# Changing a minibinder against a Wolbachia TIM-barrel domain

The binder covers a patch of strands and loops formed largely by the two ends of the target's chain, where an exposed strand edge lies among hydrophobic and charged side chains. The target is a baseplate megatron protein TIM-barrel domain-containing protein from unclassified Wolbachia, possibly shown here as a single domain.

Target sequence: MEGVTVTYAADWSEYHSYDGWYNMDELWSSQYIDVVGIDAYSPLTDGPEPPFSYAAEDVIDGWSSGVGYDYFYDYSKSVPEKVKYNDSRYAWKNIAKWWSEAQINPDGSKTKWQPKMKKIWFTEYGFPSMNGCTNEPNVFVDKNSIESKYPRYSNGEVSFLAQKIAIEGTLRKWQNSEMVEKIFLWA

Starting 67-residue minibinder: RRLIMKLVVVMKDEDGEEVAYRVDVYDNGDGTYSAEAYTRVATLSPDQVSVDNDGRLTLLGVTIDLR

Modelled complex:
Amino acid sequence: MEGVTVTYAADWSEYHSYDGWYNMDELWSSQYIDVVGIDAYSPLTDGPEPPFSYAAEDVIDGWSSGVGYDYFYDYSKSVPEKVKYNDSRYAWKNIAKWWSEAQINPDGSKTKWQPKMKKIWFTEYGFPSMNGCTNEPNVFVDKNSIESKYPRYSNGEVSFLAQKIAIEGTLRKWQNSEMVEKIFLWA
Amino acid sequence: RRLIMKLVVVMKDEDGEEVAYRVDVYDNGDGTYSAEAYTRVATLSPDQVSVDNDGRLTLLGVTIDLR
Repeated sequence: MEGVTVTYAADWSEYHSYDGWYNMDELWSSQYIDVVGIDAYSPLTDGPEPPFSYAAEDVIDGWSSGVGYDYFYDYSKSVPEKVKYNDSRYAWKNIAKWWSEAQINPDGSKTKWQPKMKKIWFTEYGFPSMNGCTNEPNVFVDKNSIESKYPRYSNGEVSFLAQKIAIEGTLRKWQNSEMVEKIFLWA
Repeated sequence: RRLIMKLVVVMKDEDGEEVAYRVDVYDNGDGTYSAEAYTRVATLSPDQVSVDNDGRLTLLGVTIDLR
């Protein structure tokens, strides 16, 4: 459709694999999907406890480190355990690795994704105006929301500075990317 | 009903500006489908978005094949 761009808005890890299977690659390679769409609420920091440091460089680095990149949390135990990835192909926050490589499913079959075949749009991104927002960017406090809570380790204190720095760092990370073509600020 | 698809459709408005519409597509469970469309600032009225039984989305008069 001329002048119309269509994508699916995948949740922040949904675009990738689940249990080693890249089932979304069939969708991404479809002729009806023009770009890869990700609602990019990836965690960018994992602490520390308050007081938080507010440097754009920490946000930039967070897009390629930490939860979902270097390690994941194993919630099968009463105290969640950090587990380092044995194989970086399963690090769902390593978007560039997924995008630039052919995917192989656990049965040895190749998916239909071809390296770099489509651009990525962050169909949504944003941060609550709250300290600790980069720990859980998808967590928004709204007095009318039944889902209202604080980001992990946040004391709920309003911080427009934290939000501004998170947005600035994200723009700086992705502004010259060959992979990420557009990003759409939600708040 | 059950949410089956979360789309973003980008089109130009009357002023030539690109607008991102979020479209949630539902399976009603009776062989029909429905859709809800919204932007960051507004929800579109129900007559501005629909999905037919062949899987064609109509959004603001523009038809998009989802098959």

All structures and outcomes here come from computation, not from experiment. Each variant is made from and compared with the working design, meaning the best so far, which is initially the starting sequence.

1. Q: Does changing binder leucine 7 to asparagine improve recognition of the target? A: No, predicted recognition worsens, and the change is dropped. Leu7, in the binder's first strand, only grazes target Thr7 and Tyr8. Asparagine adds a hydrogen bond to the backbone of target Thr7, but binder Lys6 loses its backbone hydrogen bond with target Ala9. The new bond may come at the expense of strand pairing.

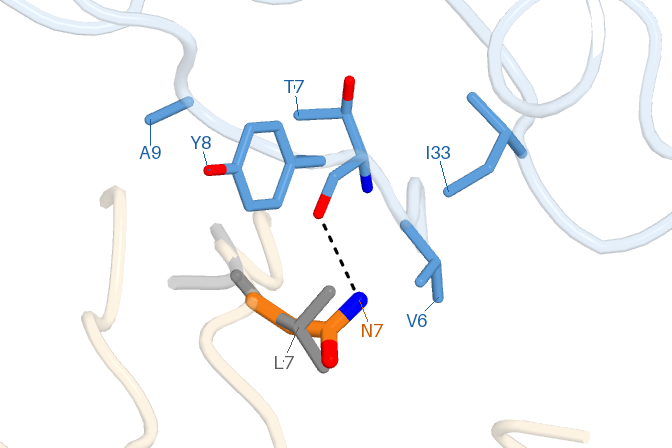
Leucine 7 to asparagine, with the old side chain gray, the new one orange, and target Val6, Thr7, Tyr8, Ala9 and Ile33 blue. Here and below, any dashes link polar atoms that lie close in one sampled model; a bond that most other predictions lack is treated as absent in the text.

2. Q: What does changing binder isoleucine 4 to serine do to affinity? A: It leaves predicted affinity about the same, so Ile4 stays. Neither side chain makes lasting contact with the target from this first-strand position, which probably explains the indifference.

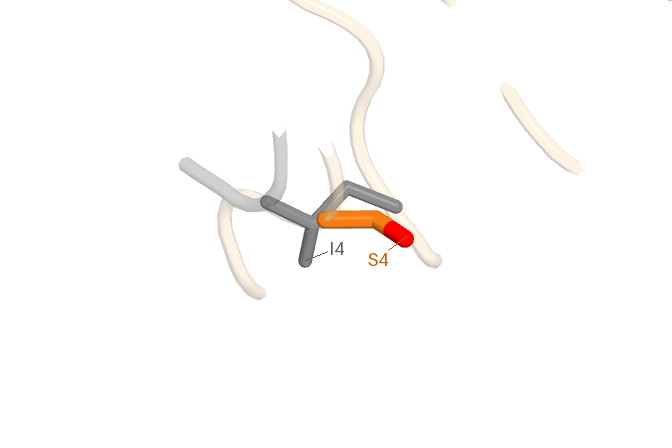
Isoleucine 4 to serine, with no target residue near enough to draw.

3. Q: Is changing binder aspartate 65 to proline harmful or helpful? A: Neither, according to the prediction, and the working design stands. In this loop, aspartate only brushes target Tyr32, whereas the proline ring rests against it. The added contact alone brings no clear benefit.

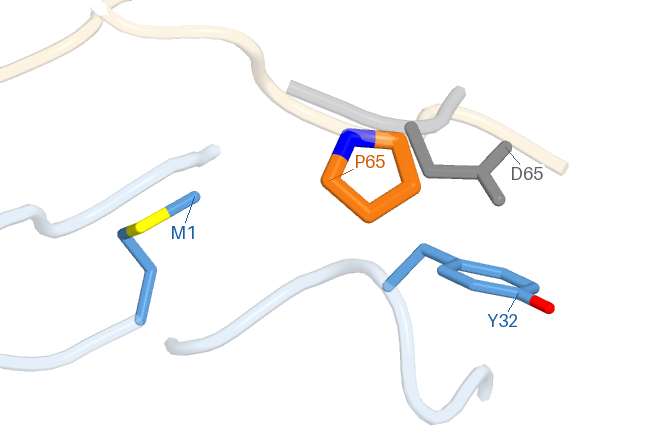
Aspartate 65 to proline, beside target Met1 and Tyr32.

4. Q: Does changing binder lysine 6 to glutamine, alanine 20 to methionine and tyrosine 38 to isoleucine improve recognition? A: No, predicted recognition worsens greatly, and none is kept. Lys6 lies against target Tyr8, pairs with the Ala9 backbone and forms a salt bridge with Asp11; neutral glutamine merely grazes Tyr8. In the third strand, Ile38 loses the tyrosine's contact with target Trp186. In the second, Met20 keeps target Phe184 and adds Thr123. The losses plausibly outweigh that gain, though their shares cannot be separated.

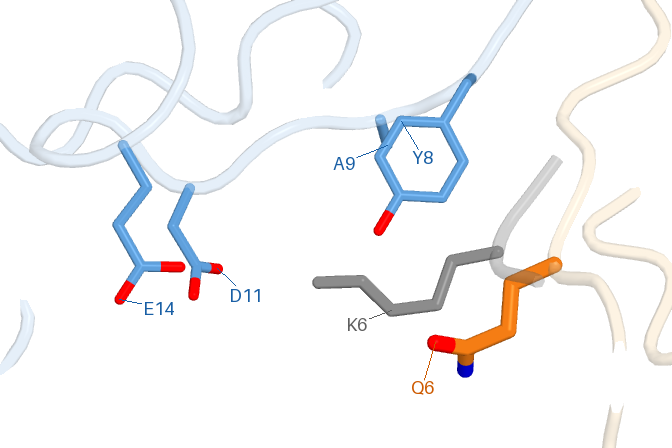
Lysine 6 to glutamine, with target Tyr8, Ala9, Asp11 and Glu14.

5. Q: What happens to affinity on changing binder leucine 7 to serine, methionine 11 to leucine and arginine 22 to histidine? A: It is predicted to fall sharply, and the variant is discarded. In the working design, Leu7 brushes target Thr7 and Tyr8, Met11 rests on target Val4, and second-strand Arg22 forms salt bridges with target Asp39 and Glu124. The variant cannot be placed reliably on the target, so there are no new contacts to interpret.

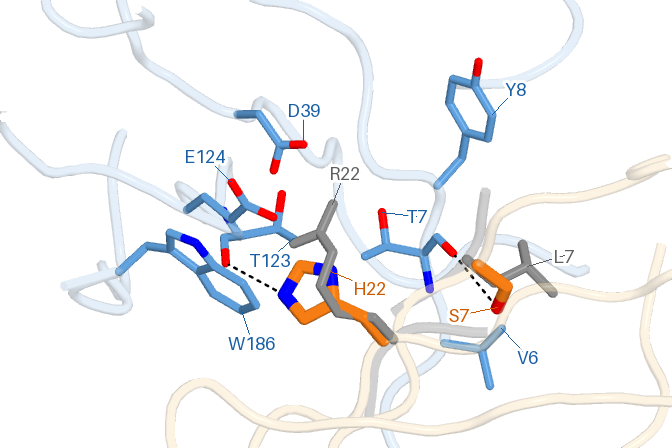
Arginine 22 to histidine and leucine 7 to serine, with target residues including Thr7, Tyr8, Asp39 and Glu124.

6. Q: Is changing binder lysine 6 to valine harmful or helpful? A: Harmful, the prediction suggests, so Lys6 stays. Valine only skims target Tyr8 and Ala9, giving up the backbone hydrogen bond and the salt bridge to Asp11. Since glutamine also loses these, the position seems to need both reach and positive charge.

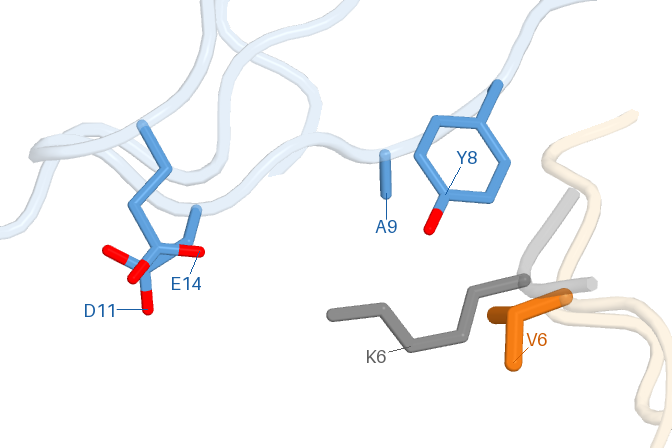
Lysine 6 to valine, with target Tyr8, Ala9, Asp11 and Glu14.

7. Q: Is recognition improved by changing binder valine 9 to isoleucine, arginine 22 to glutamine and isoleucine 64 to valine? A: No, modelled recognition is far worse, and the working design stands. Ile9 preserves contact with target Val6, as does loop residue Val64, which trades target Val4 for Met1. Gln22 loses the salt bridges and hardly reaches target Glu124 and Trp186. That makes it the likeliest cause, although it is not tested alone.

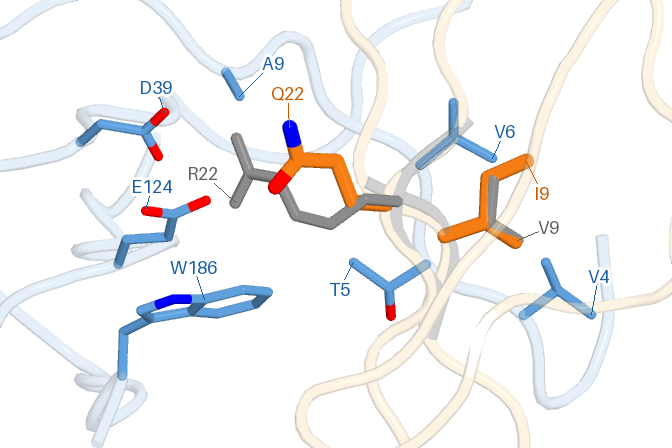
Arginine 22 to glutamine and valine 9 to isoleucine, with target residues including Val6, Asp39, Glu124 and Trp186.

8. Q: What does changing binder arginine 22 to serine do to affinity? A: It reduces predicted affinity, so Arg22 stays. Arginine pairs its charge with target Asp39 and Glu124 while lying against Trp186. Serine, probably too short as well as uncharged, holds no stable contact. Binder Lys6 also loses its salt bridge to target Asp11, suggesting that the disturbance spreads.

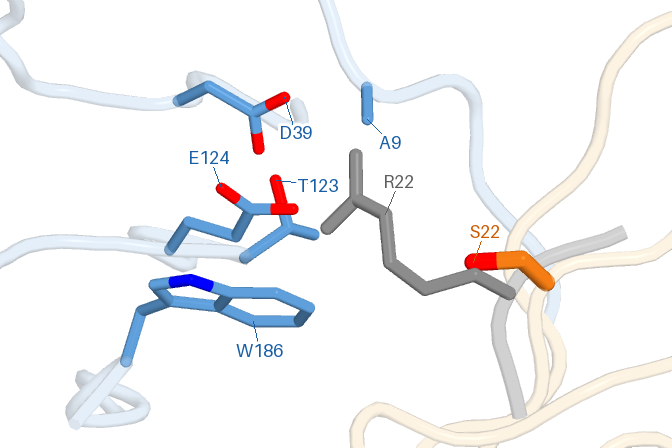
Arginine 22 to serine, with target Ala9, Asp39, Thr123, Glu124 and Trp186.

9. Q: Is changing binder arginine 40 to glutamine harmful or helpful? A: Helpful, by prediction, and this variant becomes the working design. Both residues lean on target Trp186 from a binder loop, but glutamine adds hydrogen bonds to the backbone of target Leu185 and Ala187. Its shorter side chain ends in an amide that can both donate and accept hydrogen bonds, which may suit this exposed chain end.

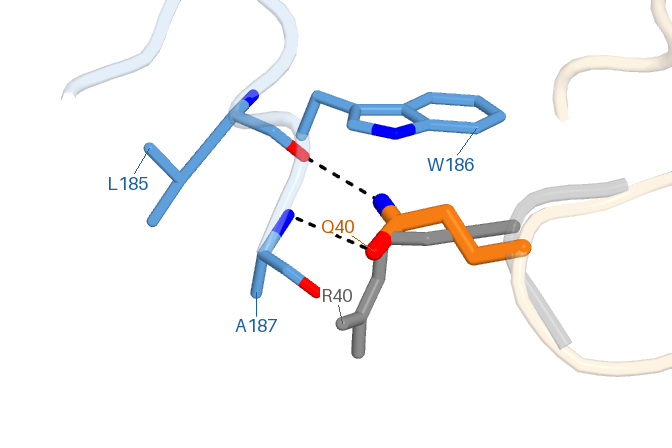
Arginine 40 to glutamine, with target Leu185, Trp186 and Ala187.

10. Q: Does changing binder glutamate 17 to arginine improve recognition? A: No; predicted recognition is essentially unaffected, and Glu17 stays. Neither residue engages the target consistently from this second-strand position, so the reversed charge presumably has little to act on.

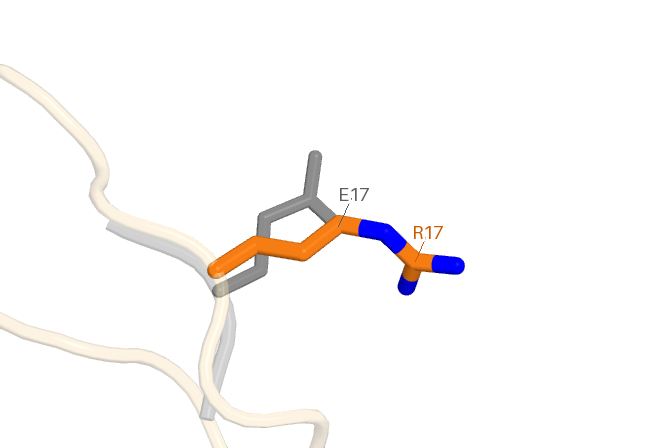
Glutamate 17 to arginine, with no target residue near enough to draw.

11. Q: How does changing binder valine 9 to proline affect affinity? A: It greatly reduces expected affinity and is dropped. Val9 sits against target Val6, between binder Val8 and Val10, whose backbones pair with the target's strand. With proline, no dependable bound arrangement emerges. Proline lacks a backbone amide hydrogen and restricts the chain's shape, so it probably distorts the pairing strand.

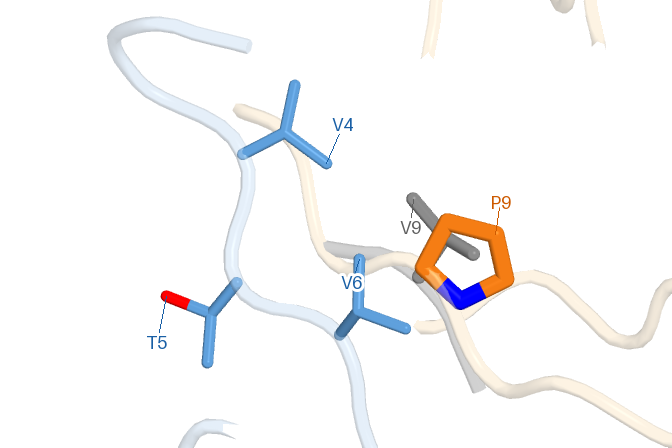
Valine 9 to proline, with target Val4, Thr5 and Val6.

12. Q: Is it harmful or helpful to change binder lysine 6 to phenylalanine, valine 9 to tryptophan and glutamine 40 to glycine? A: Very harmful in the prediction, and none is kept. The changes remove the charge facing target Asp11, add bulk beside target Val6 and delete the amide that bonds to the target's chain end. Any could contribute, but the variant's placement is too uncertain to tell.

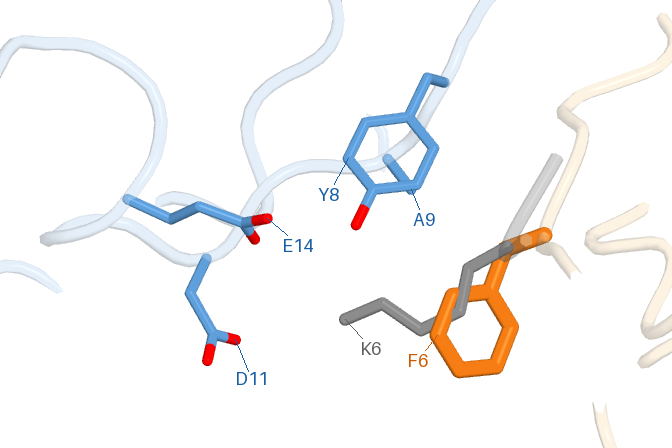
Lysine 6 to phenylalanine, with target Tyr8, Ala9, Asp11 and Glu14.

13. Q: Does changing binder arginine 22 to histidine, glutamine 40 to alanine and asparagine 53 to serine improve recognition? A: No, computed recognition worsens, and the working design stands. His22 still lies against target Glu124 and Trp186, but hydrogen bonds to Glu124 and the Thr123 backbone replace the salt bridges. Ala40 keeps contact with target Trp186 without glutamine's hydrogen bonds. Loop position 53 has no lasting contact either way, so the other two changes are likelier causes.

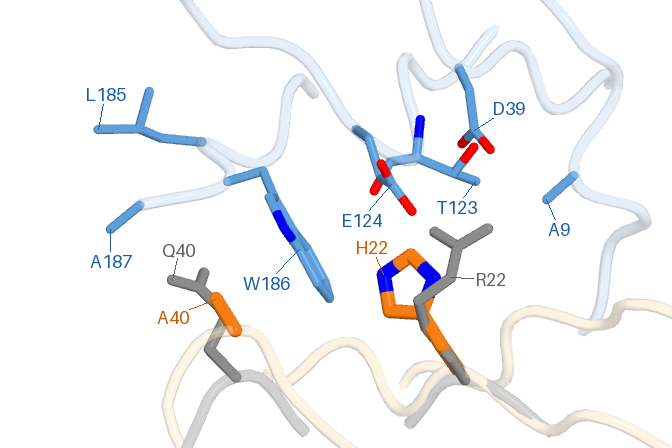
Arginine 22 to histidine and glutamine 40 to alanine, with target residues including Asp39, Thr123, Glu124 and Trp186.

14. Q: What happens to affinity on changing binder leucine 7 to alanine, alanine 20 to serine and tyrosine 38 to histidine? A: Predicted affinity drops steeply, and the variant is discarded. Ala7 grazes only target Thr7, Ser20 still meets target Phe184, and His38 scarcely reaches target Trp186. Binder Val8 gains contact with target Thr7, while binder Gln40 and Arg67 lose hydrogen bonds to target Ala187 and Tyr32, respectively. A looser fit around Trp186 may matter, but no change is isolated.

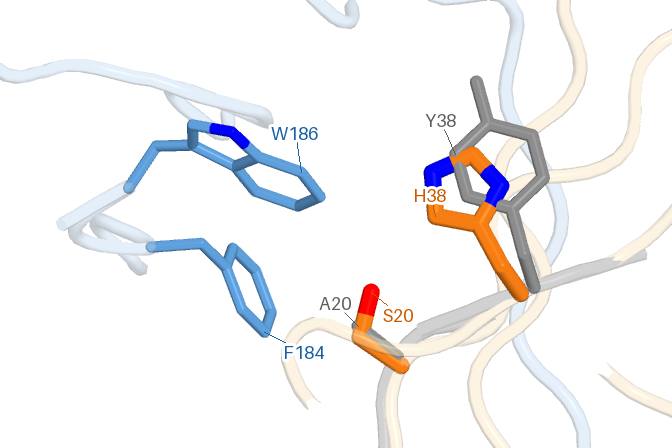
Alanine 20 to serine and tyrosine 38 to histidine, with target Phe184 and Trp186.

15. Q: Is it harmful or helpful to change binder threonine 63 to isoleucine, aspartate 65 to proline and leucine 66 to phenylalanine? A: Helpful, the prediction suggests, and all three enter the working design. In this loop, Pro65 settles against target Tyr32, while Ile63 and Phe66 make faint new contacts with target Met1 and Tyr32, respectively. Binder Arg67 loses its backbone hydrogen bond to Tyr32. Proline alone makes little difference in variant 3, so the gain may reflect several small hydrophobic contacts acting together.

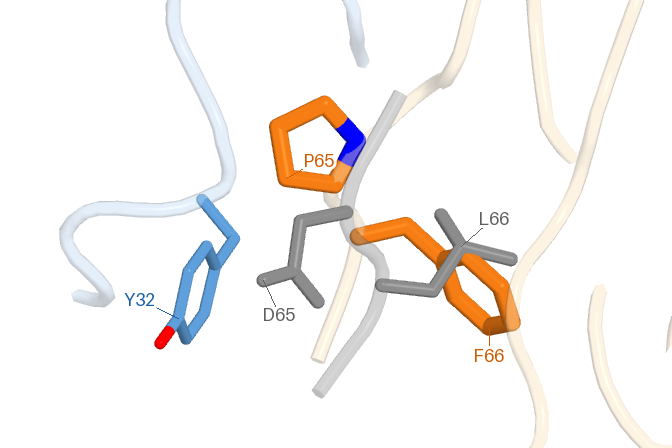
Aspartate 65 to proline and leucine 66 to phenylalanine, with target Tyr32.

The best design overall is variant 15, which carries Gln40, Ile63, Pro65 and Phe66. It is predicted to improve on the start, and its interface is modelled with confidence.

Final sequence: RRLIMKLVVVMKDEDGEEVAYRVDVYDNGDGTYSAEAYTQVATLSPDQVSVDNDGRLTLLGVIIPFR

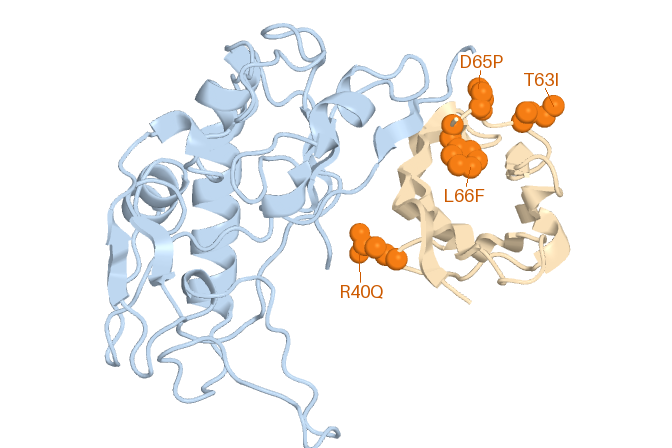
The final complex, with the target pale blue, the binder pale orange and side chains that differ from the start as orange spheres.

The predictions favor a binder strand that pairs with target Ala9, Thr7 and Thr5 through binder positions 6, 8 and 10. They favor long, positive side chains facing the target's acids: Lys6 for Asp11 and Glu14, and Arg22 for Asp39 and Glu124. Around target Trp186, they prefer glutamine's amide at binder position 40 and, less certainly, tyrosine's large ring at 38. A more hydrophobic loop at binder positions 63 to 66 appears to suit target Met1 and Tyr32. They argue against proline at binder position 9, asparagine at 7, and shorter or uncharged residues at 6 and 22.